# Refining an antibody against the DAC domain of DisA

The target is the DAC domain of the DNA integrity scanning protein DisA from Clostridioides difficile. No binding measurements enter this account: every structure and outcome is computed.

Target sequence: NKNMLYALKMISPGTPLRLGLNNVLRAKTGGLIVIATNEDVMKIVDGGFAINAEYSPSYLYELAKMDGAIVLSGDVKKILFANAQLIPDYFIETSETGTRHRTAERVAKQTGAIVIGISQRRNVITVYRGNEKYVVEDISK

Starting antibody Fv: VH: QITLKESGPTLVKPTQTLTLTCTFSGFSLTTPGIVASWIRQPPGKALEWLALIDDSDKKANNPSLKSRLTVTKDTSKNQVVLTMTNMDPVDTATYYCARLRYDGTFDYWGQGTLVTVSS VL: DIQMTQSPSSLSTSVGDRVTITCRASQGISDYLAWYQQKPGKAPKLLIYEVSKLQSGVASRFSGSGSGTDFTFTISSLQPEDVATYFCQQYLTKDLTFGQGTKLEIK

Predicted starting complex, target first:
């Protein structure tokens, strides 16, 4: 799928986003990251702290220690919000069982945006976009 | 201030249809993501979820009762209506309306109304 | 559907005591577990969601723990106003189900 391929290119090894995701994964803090590729994302964001800072892998790592979601600009140049609550539609079907990943899947289906869940328990990064998901295996193997 | 108030008959005969109305104040049923629900509690027993309806009229009914339940809403009156057919004495319960959070928990409840089903 | 079983069914303790109530799900429900307080003649009130997160305005003496199928609700120091029936709820599936309740009294 072209849309998922675009999302996977954004997290290719060596990219600034991938470096940040790897830091969060290795720190085993978990994480929920939304890339605001369209205006519908902000309609389902509630609360949180407005950051409006330039993206860096170290900022992503530190902000991921908080509960809630981190919202990045569509071009991944800015961190817009941290500690944000995502309010997706209750009726959207999901195959996920954990709250973080269930929210991620629903947001991706509802908005079409790229949503990334990081599981400290499973030690994986999962990318959601639209009705598709892709599990990125741990690179430390 | 968010409040929910149930109204309707307190006594219903077996085989009759029960119609209950829940009036919401302090927020609109058209608010994106709002889900309203009906829940009942027989005297001395566990709560039992009955039905859900969201801002876009998507619905779900408890499978054990699904053919008996209809949930609708009237957004002009900010009301949700439960209709339950073929009432039986085992349906005697306090009926609550409640607001469902996006995650599936109930954060605001009405006072409840006791409905007795007997001859 | 997923059955929720609470124990004990009733409990009588003294003001200041630590109270523990358990809830067991018939299958794994991950962290989709909530606790409600229902005072006599009143509607339930949400206390805890996601196993351990306190709802806004809920006193810190209330807490929750557990995972999977086994969950615990705790009141660290019982107060007179805590006389109520307490229910757990699973919300992993849309067939939402509740525990039978635990009636808490002060002796």
């Amino acid at each position: 799928n072209k849309n998922m391929l675009y999302a996977l290119k954004m997290i290719s090894p060596g990219t600034p986003l991938r470096l940040g995701l790897n830091n969060v994964l290795r720190a085993k803090t978990g994480g929920l990251i939304v890339i605001a590729t369209n205006e519908d994302v902000m309609k389902i964001v509630d609360g949180g702290f407005a950051i409006n800072a330039e993206y860096s892998p170290s900022y992503l790592y530190e902000l991921a220690k908080m509960d809630g979601a981190i919202v990045l600009s569509g071009d991944v140049k800015k961190i817009l919000f941290a500690n944000a609550q995502l309010i997706p539609d209750y009726f959207i079907e999901t195959s996920e069982t954990g709250t973080r990943h269930r929210t991620a899947e629903r947001v991706a289906k509802q908005t079409g945006a790229i949503v990334i869940g990081i599981s400290q328990r499973r030690n994986v990064i999962t990318v959601y976009r639209g009705n598709e998901k892709y599990v990125v295996e741990d690179i430390s193997k | 201030q968010i409040t929910l108030k149930e109204s309707g008959p307190t006594l219903v005969k077996p085989t009759q249809t029960l119609t209950l109305t829940c009036t919401f104040s302090g927020f609109s049923l058209t608010t994106p993501g709002i889900v309203a629900s009906w829940i009942r509690q027989p005297p001395g027993k566990a709560l039992e979820w009955l039905a859900l309806i969201d801002d876009s009229d998507k619905k779900a009914n408890n499978p054990s009762l699904k053919s008996r339940l209809t949930v609708t809403k009237d957004t002009s009156k900010n009301q949700v209506v439960l209709t339950m057919t073929n009432m039986d004495p085992v349906d005697t319960a306090t009926y609550y309306c409640a607001r469902l959070r996006y995650d599936g928990t109930f954060d605001y409840w009405g006072q409840g109304t006791l409905v007795t089903v007997s001859s | 559907d997923i059955q929720m079983t609470q124990s004990p069914s009733s409990l009588s303790t003294s003001v200041g005591d630590r109270v523990t109530i358990t809830c067991r799900a018939s299958q794994g429900i991950s962290d989709y577990l909530a606790w409600y307080q229902q005072k006599p003649g009143k509607a339930p009130k949400l206390l805890i969601y996601e196993v351990s997160k306190l709802q806004s305005g809920v006193a810190s003496r209330f807490s929750g723990s557990g995972s999977g199928t086994d969950f615990t609700f705790t009141i660290s120091s019982l107060q007179p106003e805590d006389v109520a029936t307490y229910f757990c709820q699973q919300y992993l599936t849309k067939d939402l189900t509740f525990g039978q309740g635990t009636k808490l009294e002060i002796k």

Numbering is sequential along each chain. H: and L: mark the antibody's heavy and light chains, and residues without a prefix belong to the target.

The starting design sits across two neighboring patches. One is a loop where H:Leu52, H:Leu100 and L:Lys94 gather around Tyr90, while H:Lys58 rests on Phe91 and forms a salt bridge with Asp89. Nearby, H:Tyr102 lies against Ile87 and Pro88 and hydrogen-bonds to Gln85. At the other patch, L:Tyr32 covers Thr97, Gly98, Thr99 and Arg102, where a loop enters a helix.

1. With H:Y102H + L:K94F, predicted affinity decreases sharply. The swaps replace the tyrosine bonded to Gln85 and the lysine lying across Tyr90 and Phe91. Phenylalanine might seem a natural partner for those rings, but the variant cannot be placed reliably on the target, so its contacts offer no explanation. The starting design remains the running best.

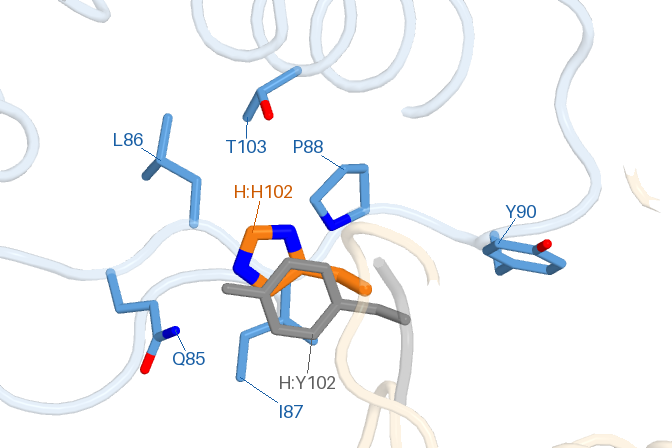
H:Y102H near Gln85, Ile87 and Pro88, with the old side chain gray, the new one orange and target residues blue. In every panel, a dashed line is a polar contact in that particular model; the text follows the consensus of the predictions, so the two can differ.

2. H:K58L + H:R101G + H:Y102M ranks far lower than the starting design. Leucine cannot form the salt bridge to Asp89, and methionine lacks the tyrosine's hydroxyl. H:Arg101 only grazes Gln85 and Tyr90, though glycine could loosen CDR-H3. Any of these may contribute, but no dependable pose emerges, and the swaps are dropped.

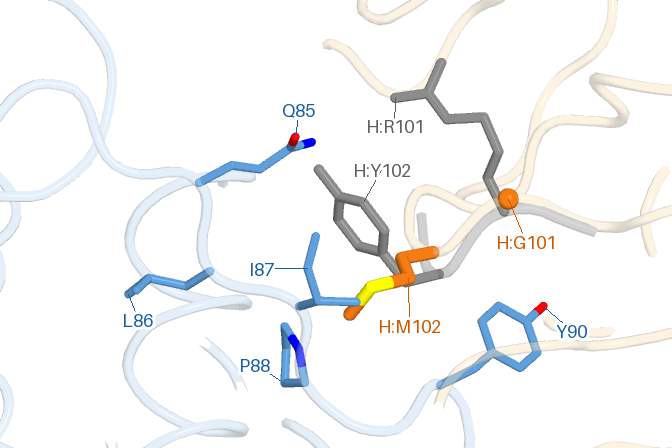
H:Y102M + H:R101G laid onto the earlier design's pose, beside Gln85, Ile87, Pro88 and Tyr90.

3. H:G104L + L:Y91K comes out far behind in the prediction and is discarded. The original residues sit at the fringes of Tyr90 and Arg102, respectively. Leucine may need more room than the glycine leaves, and lysine may repel Arg102, but the variant's placement is too uncertain to confirm either idea.

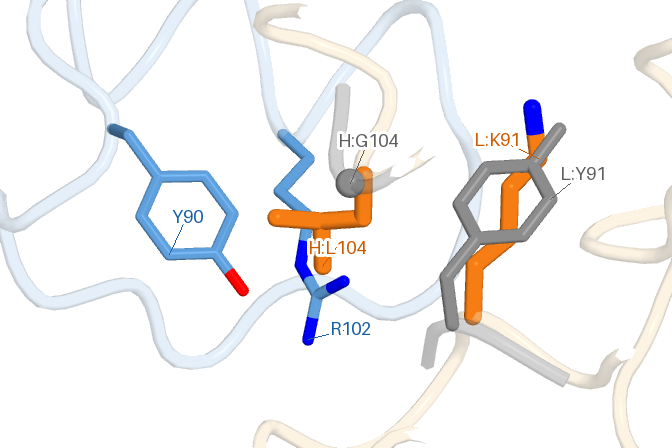
H:G104L + L:Y91K laid onto the earlier design's pose, with Tyr90 and Arg102.

4. For H:D54N + L:D31I + L:L96D, computed binding goes down steeply. Asparagine removes a negative charge close to Asp89, which ought to ease repulsion. However, isoleucine cannot keep the side-chain hydrogen bond from L:Asp31 to Thr99, and L:Asp96 brings a charge near Tyr90. Without a trustworthy pose these effects remain guesses, and the starting design stays.

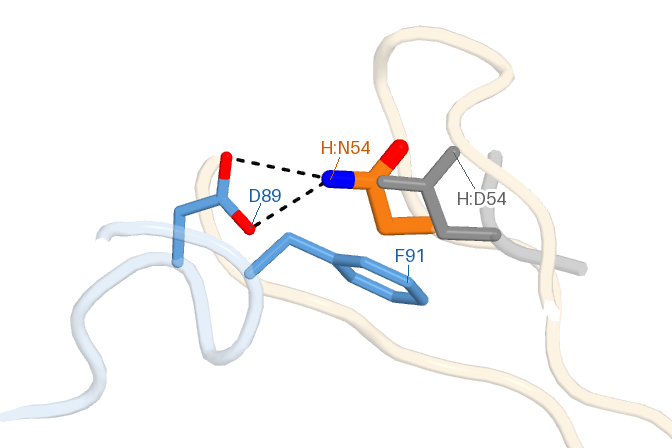
H:D54N beside Asp89 and Phe91.

5. H:G104L + L:Y32W is predicted to destabilize the complex greatly, and neither swap is kept. L:Tyr32 hydrogen-bonds to the backbone of Thr97, Gly98 and Thr99, an arrangement the bulkier tryptophan may not reproduce. Again the binding mode is unresolved. H:Leu104 also features in round 3, which makes it suspect, although it has a companion swap each time.

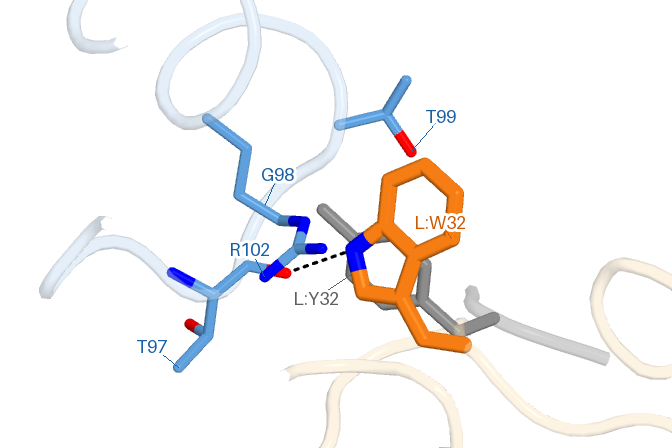
L:Y32W with Thr97, Gly98, Thr99 and Arg102.

6. With H:V35L + H:Y102H + L:K94R, predicted affinity increases, giving a new running best. H:Leu35 rests against Tyr90, which the shorter valine scarcely reaches. H:His102 stays on Ile87 and Pro88 and trades the Gln85 hydrogen bond for one to the Leu86 backbone. L:Arg94 still lies across Tyr90 and Phe91 and adds a salt bridge to Glu93, while L:Lys53 picks up one with Asp67. The same histidine appears in round 1 with the opposite outcome, so a swap cannot be judged from one combination.

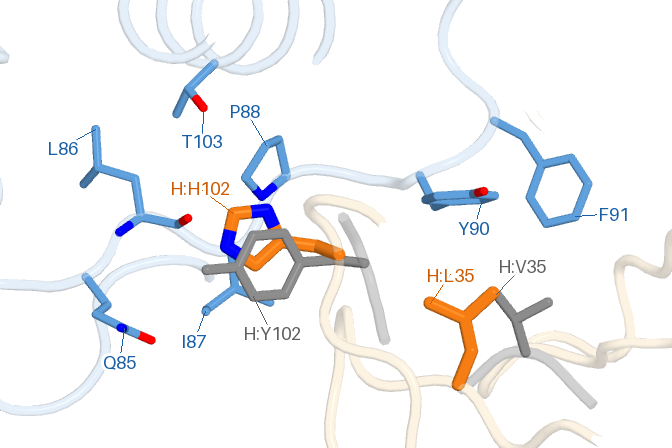
H:Y102H + H:V35L with Gln85, Leu86, Ile87, Pro88 and Tyr90.

7. L:V51I + L:R94K ranks about level with the running best, which is retained. Neither valine nor isoleucine at L:51 makes lasting contact with the target. Lysine gives up the Glu93 salt bridge and sits near the like-charged Arg106, but it keeps the aromatic contacts, and H:Leu35 now also meets Phe91. This suggests that the Glu93 bridge is dispensable in this setting.

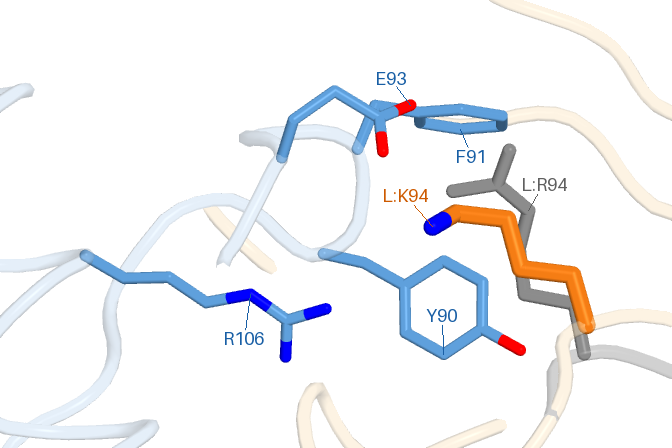
L:R94K among Tyr90, Phe91, Glu93 and Arg106.

8. H:K58N + L:R94M sends computed binding far down, so the round 6 design stands. Both new side chains still touch Phe91, and methionine also covers Tyr90, but the salt bridges to Asp89 and Glu93 disappear. H:Asp55 replaces H:Asp54 as the acid close to Asp89. Since round 7 tolerates losing the Glu93 bridge, the likelier causes are losing the Asp89 bridge or the positive charge at L:94.

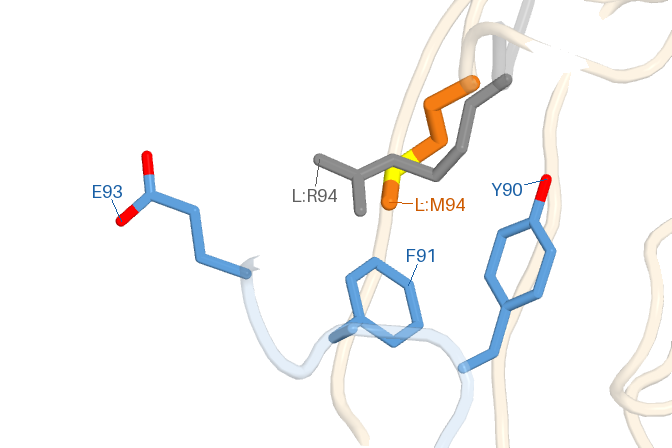
L:R94M with Tyr90, Phe91 and Glu93.

9. H:P32Y + L:Y32D comes out ahead in the prediction, and both swaps carry forward. Where proline only brushes Ile87, H:Tyr32 reaches helical residues, leaning on Ile44 and hydrogen-bonding to Gln110. L:Asp32 gives up the tyrosine's broad coverage but keeps a bond to the Gly98 backbone and pairs its charge with Arg102. L:Leu92 settles against Thr97 and loses its backbone bond to Arg102, and L:Asp31 loses its bond to Thr99. The added reach and charge pairing plausibly outweigh these losses.

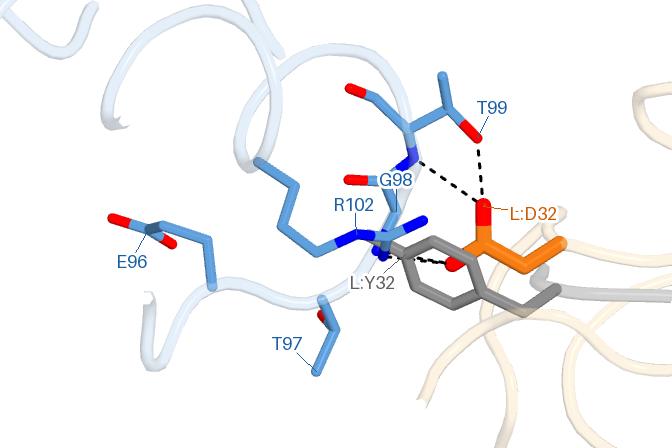
L:Y32D beside Thr97, Gly98, Thr99 and Arg102.

10. H:L35V + L:D32Y ranks far lower, leaving the round 9 design in place. Both swaps restore starting residues. Tyrosine recovers its backbone hydrogen bonds and coverage, but offers Arg102 a hydrogen bond in place of a salt bridge, while valine withdraws from Tyr90. The tyrosine's wider footprint apparently cannot make up for the combined loss.

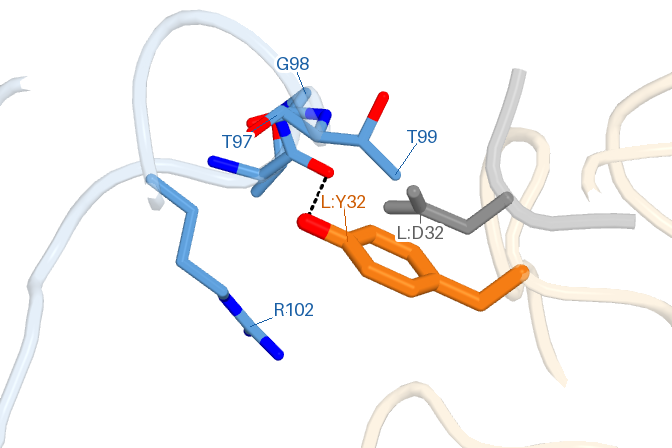
L:D32Y with Thr97, Gly98, Thr99 and Arg102.

11. After H:Y32E + L:D31E, predicted affinity decreases, and the pair is set aside. L:Glu31 reaches Arg121 and forms a salt bridge, whereas the shorter aspartate only skims Gly98 and Thr99. H:Glu32, however, loses Ile44 and Gln110 and hardly engages Lys43. The tyrosine's contacts seem to be worth more than the new charge pair.

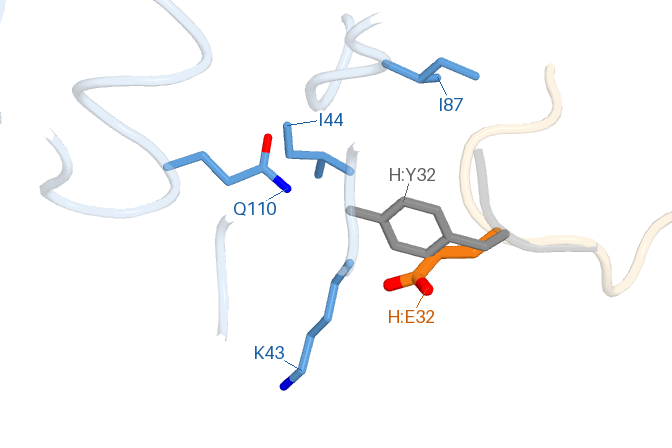
H:Y32E near Lys43, Ile44, Ile87 and Gln110.

12. H:L35N + L:L92I is predicted to destabilize the complex severely, and the running best is unchanged. The replaced leucines sit against Tyr90 and Thr97, respectively. Polar asparagine is probably a poorer partner for the ring, and isoleucine branches closer to the backbone, but the variant finds no well-defined position in which to check either effect.

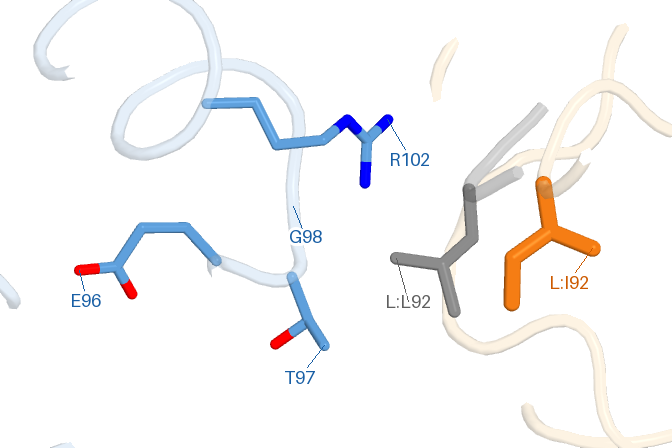
L:L92I with Glu96, Thr97, Gly98 and Arg102.

13. With H:I34M + L:L92D, computed binding goes up, and the variant becomes the running best. L:Asp92 preserves the Thr97 contact and adds a salt bridge to Arg102, joining L:Asp32. Arginine's broad guanidinium group can engage several carboxylates, making this the likelier source of the gain. Neither residue at H:34 holds a steady target contact, although an indirect effect is possible.

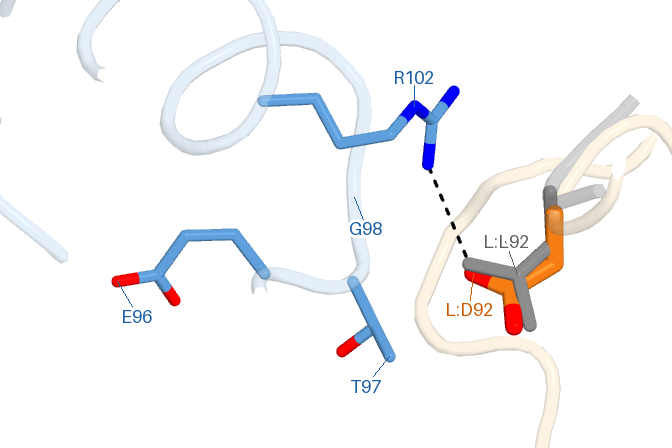
L:L92D beside Glu96, Thr97, Gly98 and Arg102.

14. L:D32Y + L:R94K comes out behind in the prediction and is not adopted. Tyrosine again spreads over Thr97, Gly98, Thr99 and Arg102 at the cost of a salt bridge, and L:Tyr91 loses its backbone bond to Arg102. Lysine keeps Tyr90 but lets go of Phe91 and Glu93. Together with round 10, this points to aspartate at L:32, though the lysine may share the blame.

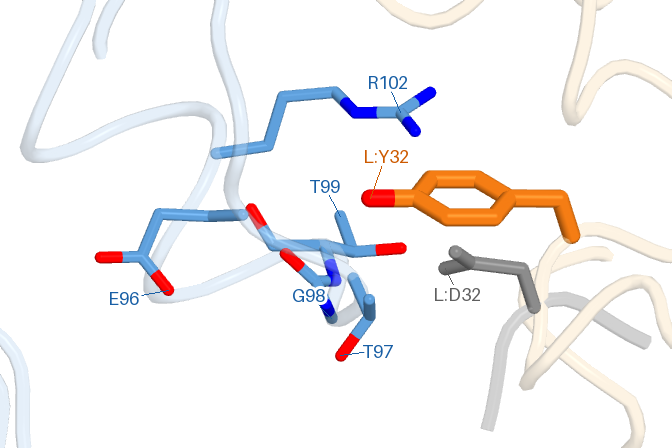
L:D32Y with Glu96, Thr97, Gly98, Thr99 and Arg102.

The overall best is the round 13 design, which ranks far higher than the start and has a confidently predicted interface. It carries H:P32Y + H:I34M + H:V35L + H:Y102H + L:Y32D + L:L92D + L:K94R.

Final sequence: VH: QITLKESGPTLVKPTQTLTLTCTFSGFSLTTYGMLASWIRQPPGKALEWLALIDDSDKKANNPSLKSRLTVTKDTSKNQVVLTMTNMDPVDTATYYCARLRHDGTFDYWGQGTLVTVSS VL: DIQMTQSPSSLSTSVGDRVTITCRASQGISDDLAWYQQKPGKAPKLLIYEVSKLQSGVASRFSGSGSGTDFTFTISSLQPEDVATYFCQQYDTRDLTFGQGTKLEIK

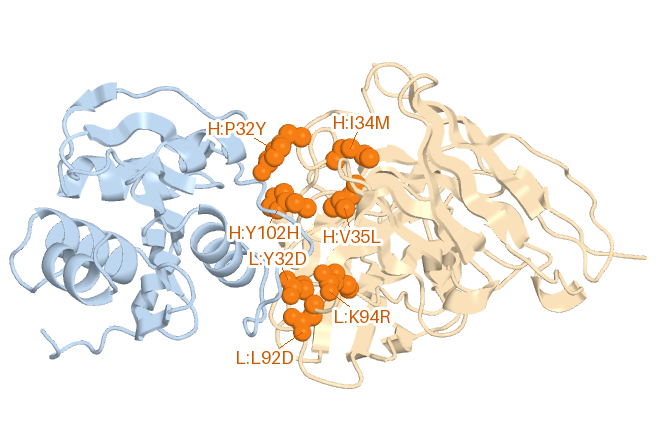
The whole final complex, with the target pale blue, the binder pale orange and side chains that differ from the start as orange spheres.

The predictions favor a binder that encloses Tyr90 and Phe91 and matches the nearby charges. That means leucines at H:35, H:52 and H:100, lysine at H:58 for Asp89, and a long, positive side chain at L:94, where arginine also reaches Glu93. They also favor aspartates at L:32 and L:92 around Arg102, and tyrosine at H:32 to span Ile44 and Gln110. Histidine at H:102 is accommodated beside Ile87.

The predictions argue against short or polar residues at H:35, glutamate at H:32, leucine at H:104, a return to an aromatic ring at L:32, and neutralizing H:58 and L:94 together. Because every round combines swaps, each preference for a single position remains an inference.